# Designing a nanobody against ribosomal protein bS16

The target was bS16, a protein of the small subunit of the bacterial ribosome.

Target sequence: MATVAIRLKRMGTKKKPHNRIIVIDRQRARDGRAIEEVGYYDASKQPPLVKMDVERIRYWVSQGAACSPTVKTLFKRYVAAGAGTAPAA

Starting nanobody: QVQLQESGGGLVQSGGSLRLSCAASRNNVFFLSMGWYRQAPGNQRELVASIDSDDDIKYVDSVKGRFTISRDIAENTVYLQMNSLNPEDTAVYYCKGRRVYGGREVDYWGKGTQVTVSS

Predicted structure:
Amino acid sequence: MATVAIRLKRMGTKKKPHNRIIVIDRQRARDGRAIEEVGYYDASKQPPLVKMDVERIRYWVSQGAACSPTVKTLFKRYVAAGAGTAPAA
Amino acid sequence: QVQLQESGGGLVQSGGSLRLSCAASRNNVFFLSMGWYRQAPGNQRELVASIDSDDDIKYVDSVKGRFTISRDIAENTVYLQMNSLNPEDTAVYYCKGRRVYGGREVDYWGKGTQVTVSS
């Protein structure tokens, strides 16, 4: 069973909520300290703002990390949009 | 492997303006905060302005009202609009990004851009 998870961590205020996408050790999940922060999600934007470090997420998944259902959905959409594979000019 | 690159520095007359930009070499790296520091010869590097992912902004008192920091999370860039420049603003300006990696907060620094304000 994977001891590492990739999930959303709710941040901000009630007026300006957003999420960080974090890699955590499940044994330490209650204190909220992340092994790595790999993205940002703000559902209140139009369109929703998604930022994902695709290389680091793939690395952790290759090491057996479990993505939450929301992270899986966001990741599939982000990669399909080509954001993680386009080189910067 | 993550590099920050500043641009927009230069020579400007007192009362003038400059806009600094800073971009990360990997567009998808997430920073908890980004900011600008400056260092004049013989001085310690000091915070000028910072912005975090909650859009909480800090400025050193000497630049309040004159400088504006902003950030584009999607483009992984941070900007510093510097207005009403005076010779005391002359320094090398450094971009900083802070992320969580390896279970701790890690700071990344750009190489700096020179800002020189002549009287």
């Amino acid at each position: 069973m994977a001891t590492v998870a990739i999930r959303l961590k709710r941040m901000g205020t009630k007026k300006k909520p957003h999420n960080r996408i974090i890699v955590i050790d499940r044994q330490r999940a209650r204190d909220g300290r992340a092994i790595e922060e790999v993205g940002y999600y703000d559902a209140s934007k139009q369109p929703p703002l998604v930022k994902m470090d695709v290389e680091r997420i793939r690395y952790w998944v290759s090491q057996g990390a479990a993505c939450s259902p929301t992270v899986k959905t966001l990741f599939k959409r982000y990669v399909a949009a080509g954001a993680g594979t386009a080189p910067a000019a | 492997q993550v590099q920050l690159q500043e641009s927009g520095g230069g020579l400007v007359q007192s009362g003038g303006s400059l806009r600094l930009s800073c971009a990360a070499s990997r567009n998808n790296v997430f920073f908890l905060s980004m900011g600008w520091y400056r260092q004049a010869p013989g001085n310690q590097r000091e915070l000028v302005a910072s912005i975090d992912s909650d859009d909480d902004i800090k400025y050193v008192d000497s630049v309040k009202g004159r400088f504006t920091i902003s950030r584009d999370i999607a483009e992984n860039t941070v900007y510093l609009q510097m207005n009403s420049l005076n010779p005391e603003d002359t320094a090398v300006y450094y971009c900083k990004g802070r992320r969580v990696y390896g279970g701790r907060e890690v700071d990344y620094w750009g190489k700096g851009t020179q800002v020189t304000v002549s009287s």

The site centred on the target's strand running from I35 to Y40, together with the nearby stretch from K51 to R56, where a strand leads into a helix. It offered exposed backbone, the aromatic ring of Y40 and a mixture of charges. At the start, the nanobody's CDR1 reached V38 to Y40 and the region around D53, CDR3 lay against I35, E36 and R56, and framework residues met Y40 and K51.

All structures and binding effects described here are computational predictions; none was measured in a laboratory. Residues are numbered sequentially along each chain, not by an antibody scheme. Every mutation was made in the nanobody, and each round was compared with the working design, the best one up to that point.

## 1. D54L and G103T

D54 in CDR2 only grazed the target's M11, while G103 in CDR3 made a backbone hydrogen bond with the backbone of target I35. The double mutant came out behind in the prediction and was dropped. It had no reliable pose, so its contacts could not be read, and neither mutation could be singled out.

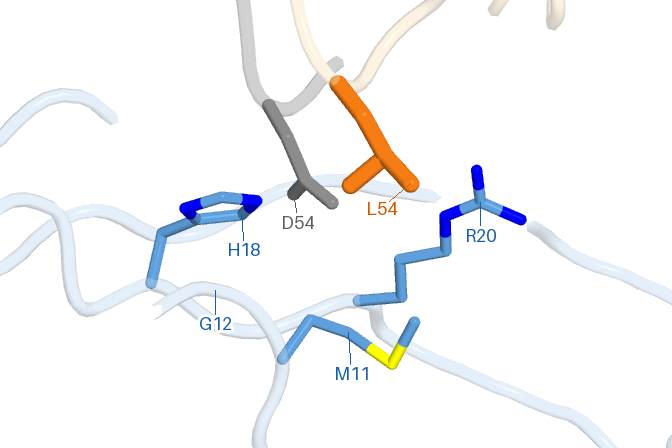
D54L near target M11, G12, H18 and R20, with the old side chain in gray, the new one in orange and target residues in blue. Dashes in these pictures mark polar contacts in a single prediction; some don't hold up in repeat predictions, and the text doesn't count them.

## 2. G103D

This round changed only the glycine that paired with target I35. The mutant came out level in the prediction and was not kept. D103 made no lasting contact, but the binder's R99 gained a salt bridge to target D53, which may have offset the lost hydrogen bond.

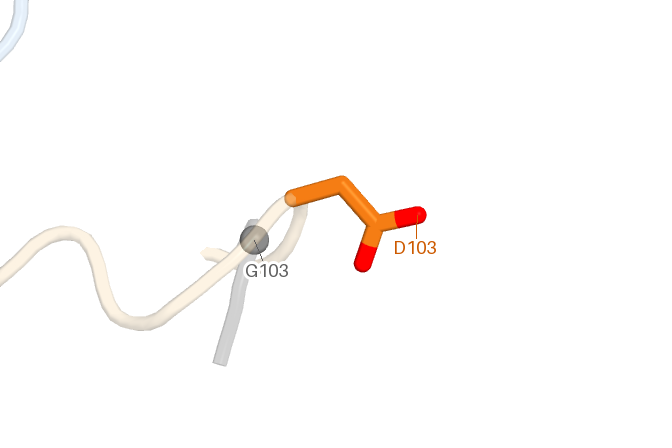
G103D, with the old binder laid onto the new pose and no target residue close enough to draw.

## 3. F30H and D55Y

F30 in CDR1 rested on the target's V38, G39 and Y40, whereas D55 in CDR2 had no consistent partner. In the prediction, the pair came out behind, leaving the starting design in place. Again no dependable pose emerged. A smaller, more polar ring might cover that strand poorly, but the tyrosine could also have been responsible.

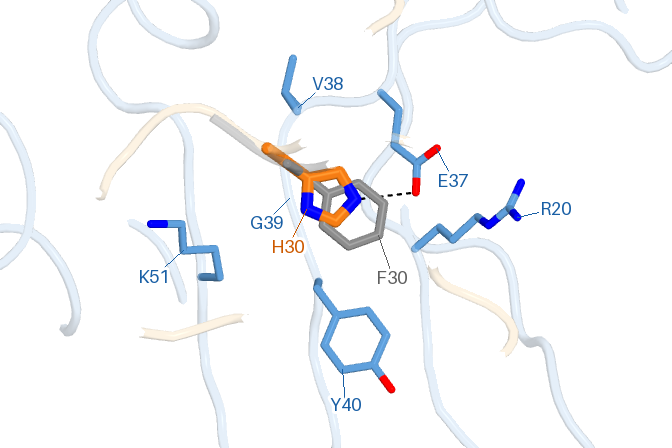
F30H beside target R20, E37, V38, G39, Y40 and K51.

## 4. L32K

L32 in CDR1 lay against the target's acidic E37. With lysine there, the nanobody came out far ahead in the prediction and became the working design.

The obvious guess, a salt bridge to E37, did not appear. K32 instead packed against target R20 despite their like charges, and the binder's D54 gained a salt bridge to that arginine. The benefit may therefore have been indirect, with the interface settling so that CDR2 could engage R20.

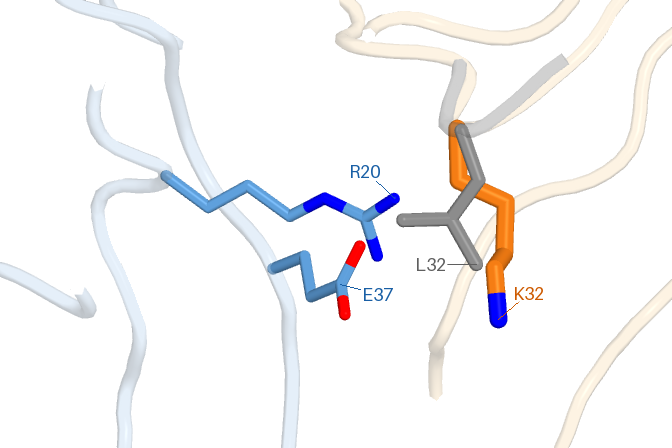
L32K with target R20 and E37.

## 5. V100L

In the new working design, V100 of CDR3 touched target A34, E36 and E37 and made a backbone hydrogen bond with E37. Leucine came out behind in the prediction, so valine stayed.

L100 touched only E36. Neighbouring CDR3 residues gained polar contacts, but in CDR2, S53 lost its packing on target Y40 and D54 its hydrogen bond to target H18. Valine's compact, branched side chain favors an extended backbone, and probably suited pairing with the target's strand better.

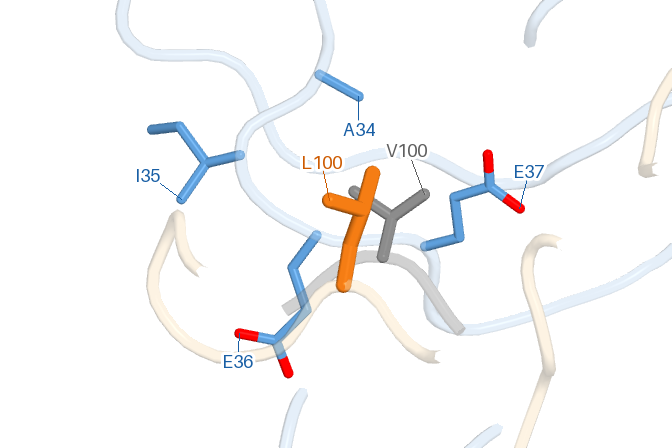
V100L with target A34, I35, E36 and E37.

## 6. V29I

V29 in CDR1 made only glancing contact with target K51 and D53. The prediction put isoleucine about even with it, and the working design was unchanged. I29 brushed the same residues, so its extra carbon apparently found little to do.

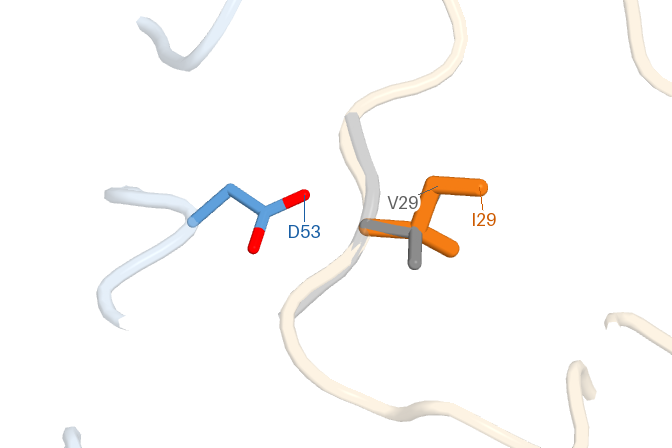
V29I near target D53.

## 7. N27W and F30I

In CDR1, N27 made a backbone hydrogen bond to target K51, and F30 now covered target R20, E37, G39 and Y40. Together the mutations came out neither ahead nor behind in the prediction, and they were set aside.

W27 kept the hydrogen bond and added packing on target K51, G84, A86 and P87. I30 touched E37, V38, G39 and K51 but left R20 and Y40, and the binder's S53 lost its contacts with those same residues. Gains around the tryptophan may have balanced these losses, though neither mutation was tested alone.

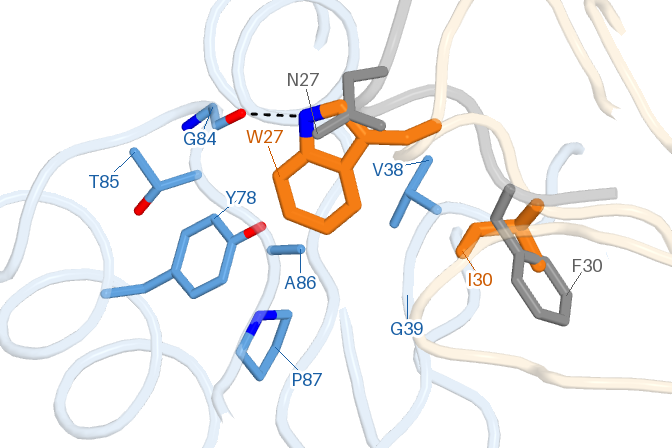
N27W and F30I with target V38, G39, Y78, G84, T85, A86 and P87.

## 8. Y101K

Y101 in CDR3 leaned on the target's oppositely charged E36 and R56. Lysine came out roughly level in the prediction, and tyrosine was retained. K101 still packed on E36 but brought a positive charge near R56. Any cost may have been balanced elsewhere, as the binder's F30 reached target V38 and R99 bridged to target D53.

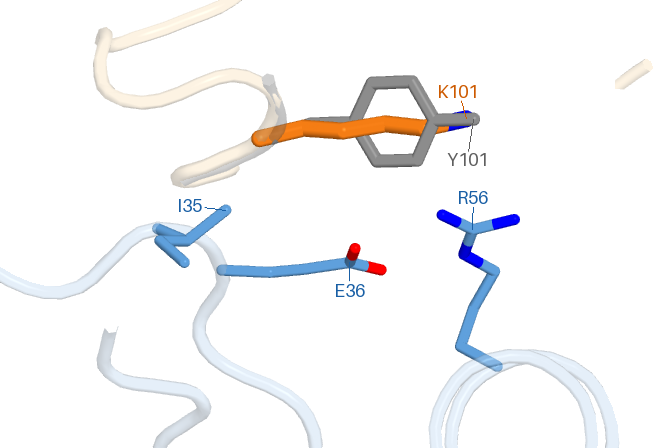
Y101K with target I35, E36 and R56.

## 9. S53Y

The binder's S53, in CDR2, hydrogen-bonded to target R20 and touched Y40. The tyrosine variant came out behind in the prediction and was discarded. Y53 nevertheless packed on both residues and hydrogen-bonded to R20 and E37, so the contacts did not explain the result. A large, rigid ring may have been awkward to accommodate here.

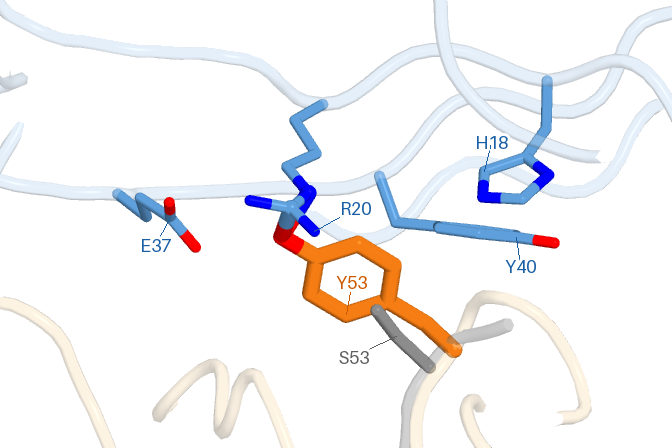
S53Y with target H18, R20, E37 and Y40.

## 10. Y101E

The tyrosine lying on target E36 and R56 was next replaced by an acid. This put the design behind in the prediction, and it was not carried forward. E101 only skimmed I35 and E36 and formed no salt bridge with R56. It probably paid for the lost packing and for placing a negative charge near E36.

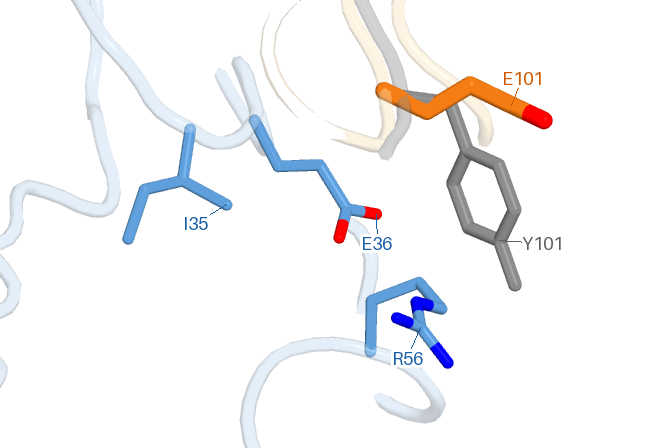
Y101E with target I35, E36 and R56.

## 11. N28S and S53L

N28 in CDR1 hydrogen-bonded to target Y78, while the binder's S53 still met R20 and Y40. The pair came out ahead in the prediction, and both mutations joined L32K in the working design.

S28 now packed against target D53 and hydrogen-bonded to it. L53 packed on R20 and Y40, although the binder's D54 lost touch with target H18. A small hydroxyl group suits an aspartate partner, and leucine can lie against an arginine's hydrocarbon stem and a tyrosine's ring. Either mutation, or both, could have produced the gain.

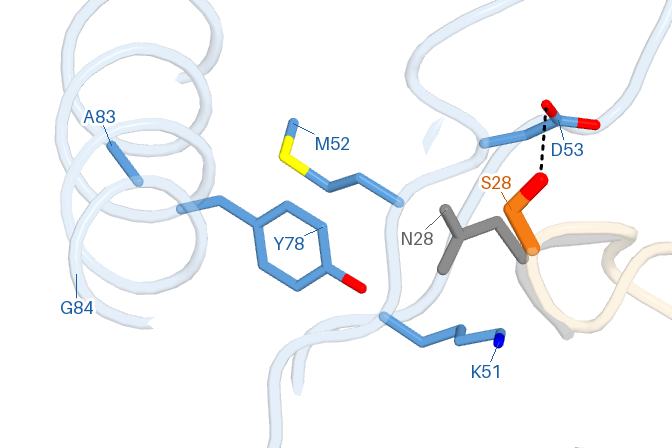
N28S with target K51, M52, D53, Y78, A83 and G84.

## 12. S28D

The newly installed S28 touched and hydrogen-bonded to target D53. Aspartate came out behind in the prediction, so the serine remained.

D28 left D53 and made a backbone hydrogen bond with target V54. The binder's F30 picked up contacts, but R26 lost its salt bridge to D53, and CDR3 loosened at target I35 and E36. Repulsion between the two aspartates plausibly shifted the nanobody.

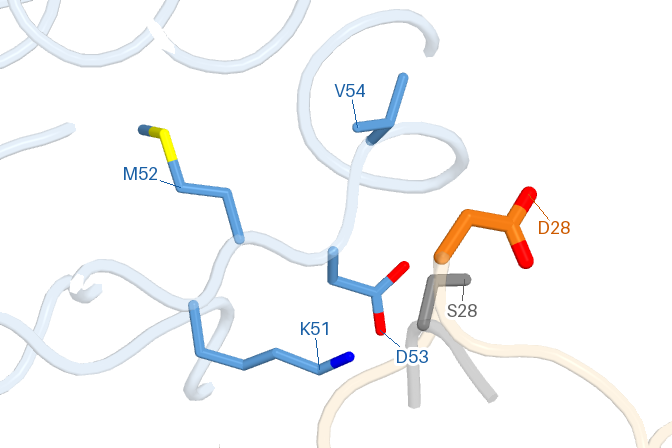
S28D with target K51, M52, D53 and V54.

## 13. Y101R

Y101, still resting on target E36 and R56, was changed to arginine. In the prediction this came out behind, and the mutation was dropped.

R101 packed on both residues but set its charge beside R56, and the binder's S28 lost its hold on target D53. Since lysine had been tolerated in an earlier working design, positive charge alone was an incomplete explanation; the disturbance in CDR1 may also have mattered.

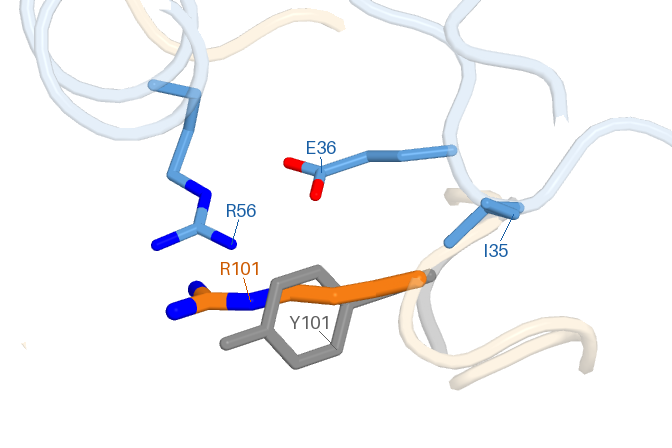
Y101R with target I35, E36 and R56.

## 14. V29I

This mutation was tried again, now alongside S28 and L53, with V29 still only grazing target K51 and D53. This time it came out ahead in the prediction and entered the working design.

I29 made the same faint contacts, but the binder's K32 no longer sat near the like charge of target R20. A subtle adjustment of CDR1 may have relieved that repulsion. The contrast with round 6 suggested that a mutation's value can depend on its neighbours.

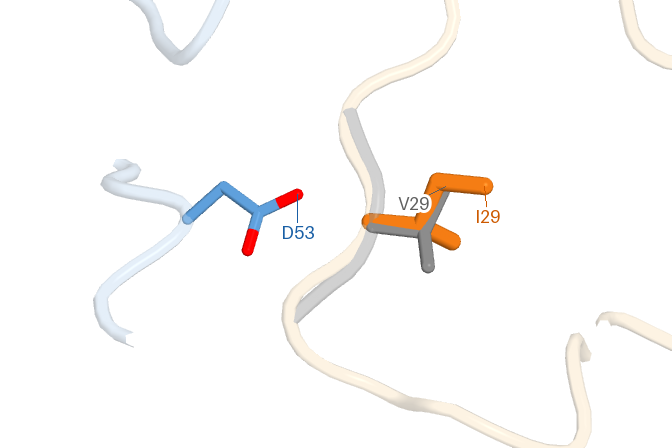
V29I near target D53.

## 15. S28D and F30Y

S28 was bonded to target D53, and F30 spanned target R20 and E37 through Y40. The double mutant came out far behind in the prediction and was rejected.

D28 moved to target G84, while Y30 stayed on the strand and made a backbone hydrogen bond to D53 but left R20. Although other salt bridges formed, those from binder R26 to target D53 and from binder D54 to target R20 broke. S28D had already been unfavorable alone, so the tyrosine's share was uncertain.

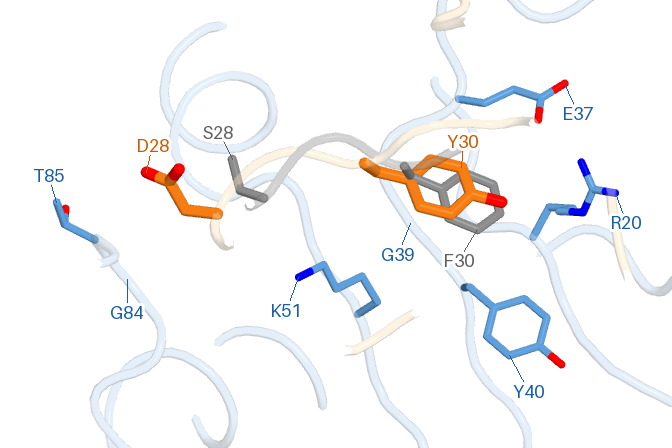
S28D and F30Y with target R20, E37, G39, Y40, K51, G84 and T85.

## 16. F30V

Here the phenylalanine covering target R20 and E37 through Y40 was mutated alone. The prediction placed valine far behind, and F30 stayed.

V30 reached only G39 and K51. The framework's I73 lost contact with target K51, and K32 was again near target R20. Because glycine has no side chain, G39 probably leaves a shallow space that a broad ring fills much better than valine.

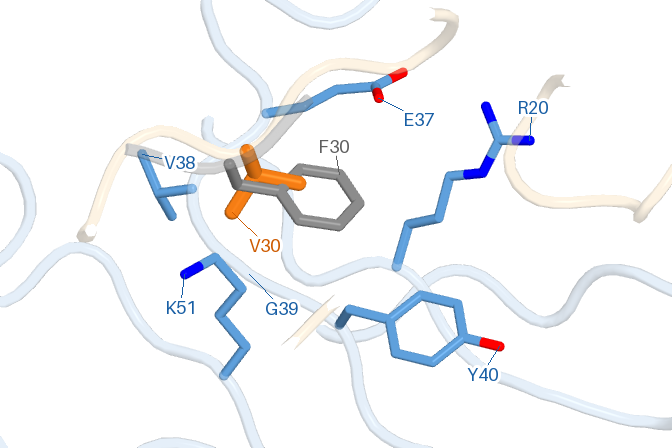
F30V with target R20, E37, V38, G39, Y40 and K51.

## 17. L53F

The binder's L53 lay against target R20 and Y40. Phenylalanine came out far behind in the prediction and was not adopted. F53 kept Y40 but lost R20. Together with the tyrosine of round 9, this suggested that aromatic rings fitted the position poorly, whichever contacts they made.

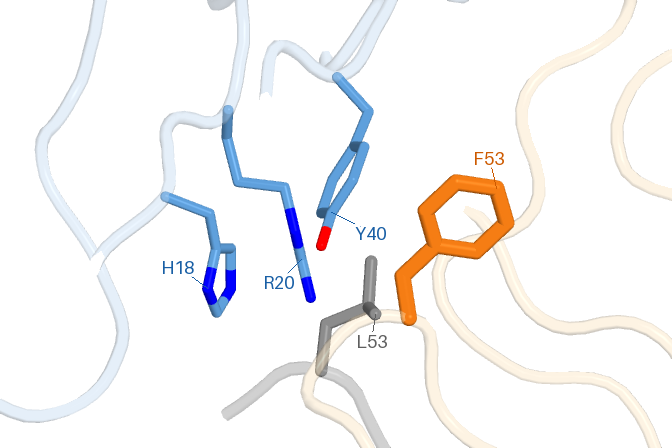
L53F with target H18, R20 and Y40.

## 18. F30L and D56N

F30 covered target R20 and the E37 to Y40 strand, while D56 in CDR2 had no stable contact. These mutations came out behind in the prediction, and the working design stood.

N56 also found no partner, and L30 touched only G39 and Y40. As with valine, I73 lost target K51 and K32 approached target R20. That resemblance pointed to the missing ring, though an effect of D56N could not be excluded.

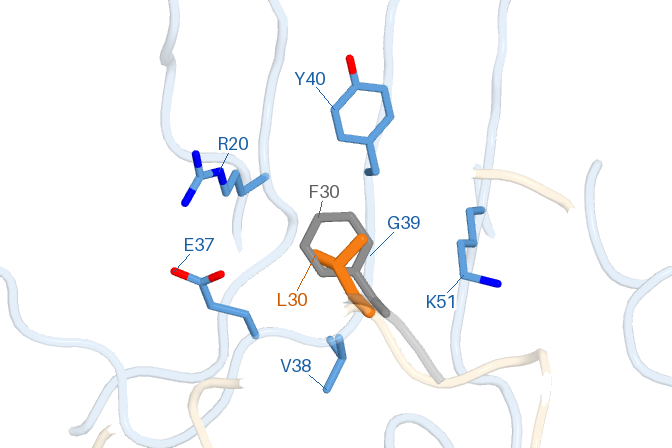
F30L with target R20, E37, V38, G39, Y40 and K51.

## What the predictions favored

The best design was that of round 14, carrying N28S, V29I, L32K and S53L. It came out far ahead of the start in the prediction, with a confidently modelled interface.

Final nanobody: QVQLQESGGGLVQSGGSLRLSCAASRNSIFFKSMGWYRQAPGNQRELVASIDLDDDIKYVDSVKGRFTISRDIAENTVYLQMNSLNPEDTAVYYCKGRRVYGGREVDYWGKGTQVTVSS

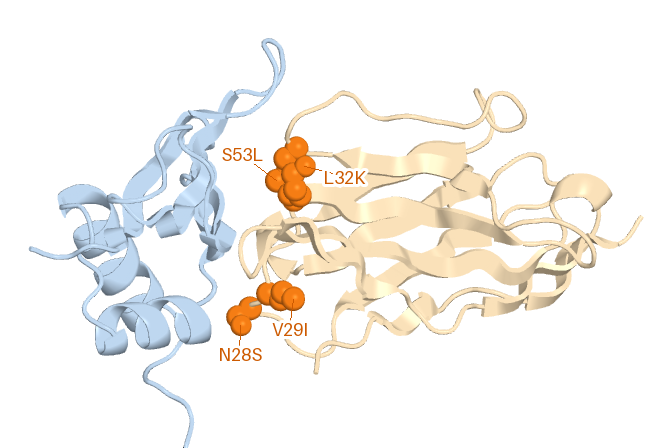
The final complex, with the target in pale blue, the binder in pale orange and side chains that differ from the start as orange spheres.

The predictions favored a broad hydrophobic ring, F30, over the target's R20 and E37 to Y40 strand, flanked by the aliphatic L53 on R20 and Y40 and I73 on Y40, L49 and K51. Salt bridges surrounded this core: binder D54 to target R20, R26 to target D53 and E55, and R99 to target E36. The small, polar S28 suited target D53. Backbone hydrogen bonds tied N27 and A74 to target K51, V100 to E37, and G102 and G103 to I35. Compact valine was preferred at 100, and nothing tried at 101 bettered tyrosine. K32 and I29 seemed to help indirectly, since neither had a firm target contact in the final model.

The changes to avoid, according to the predictions, were a small side chain at binder position 30, an aromatic ring at 53, an acid at 28, leucine at 100, and glutamate or arginine at 101.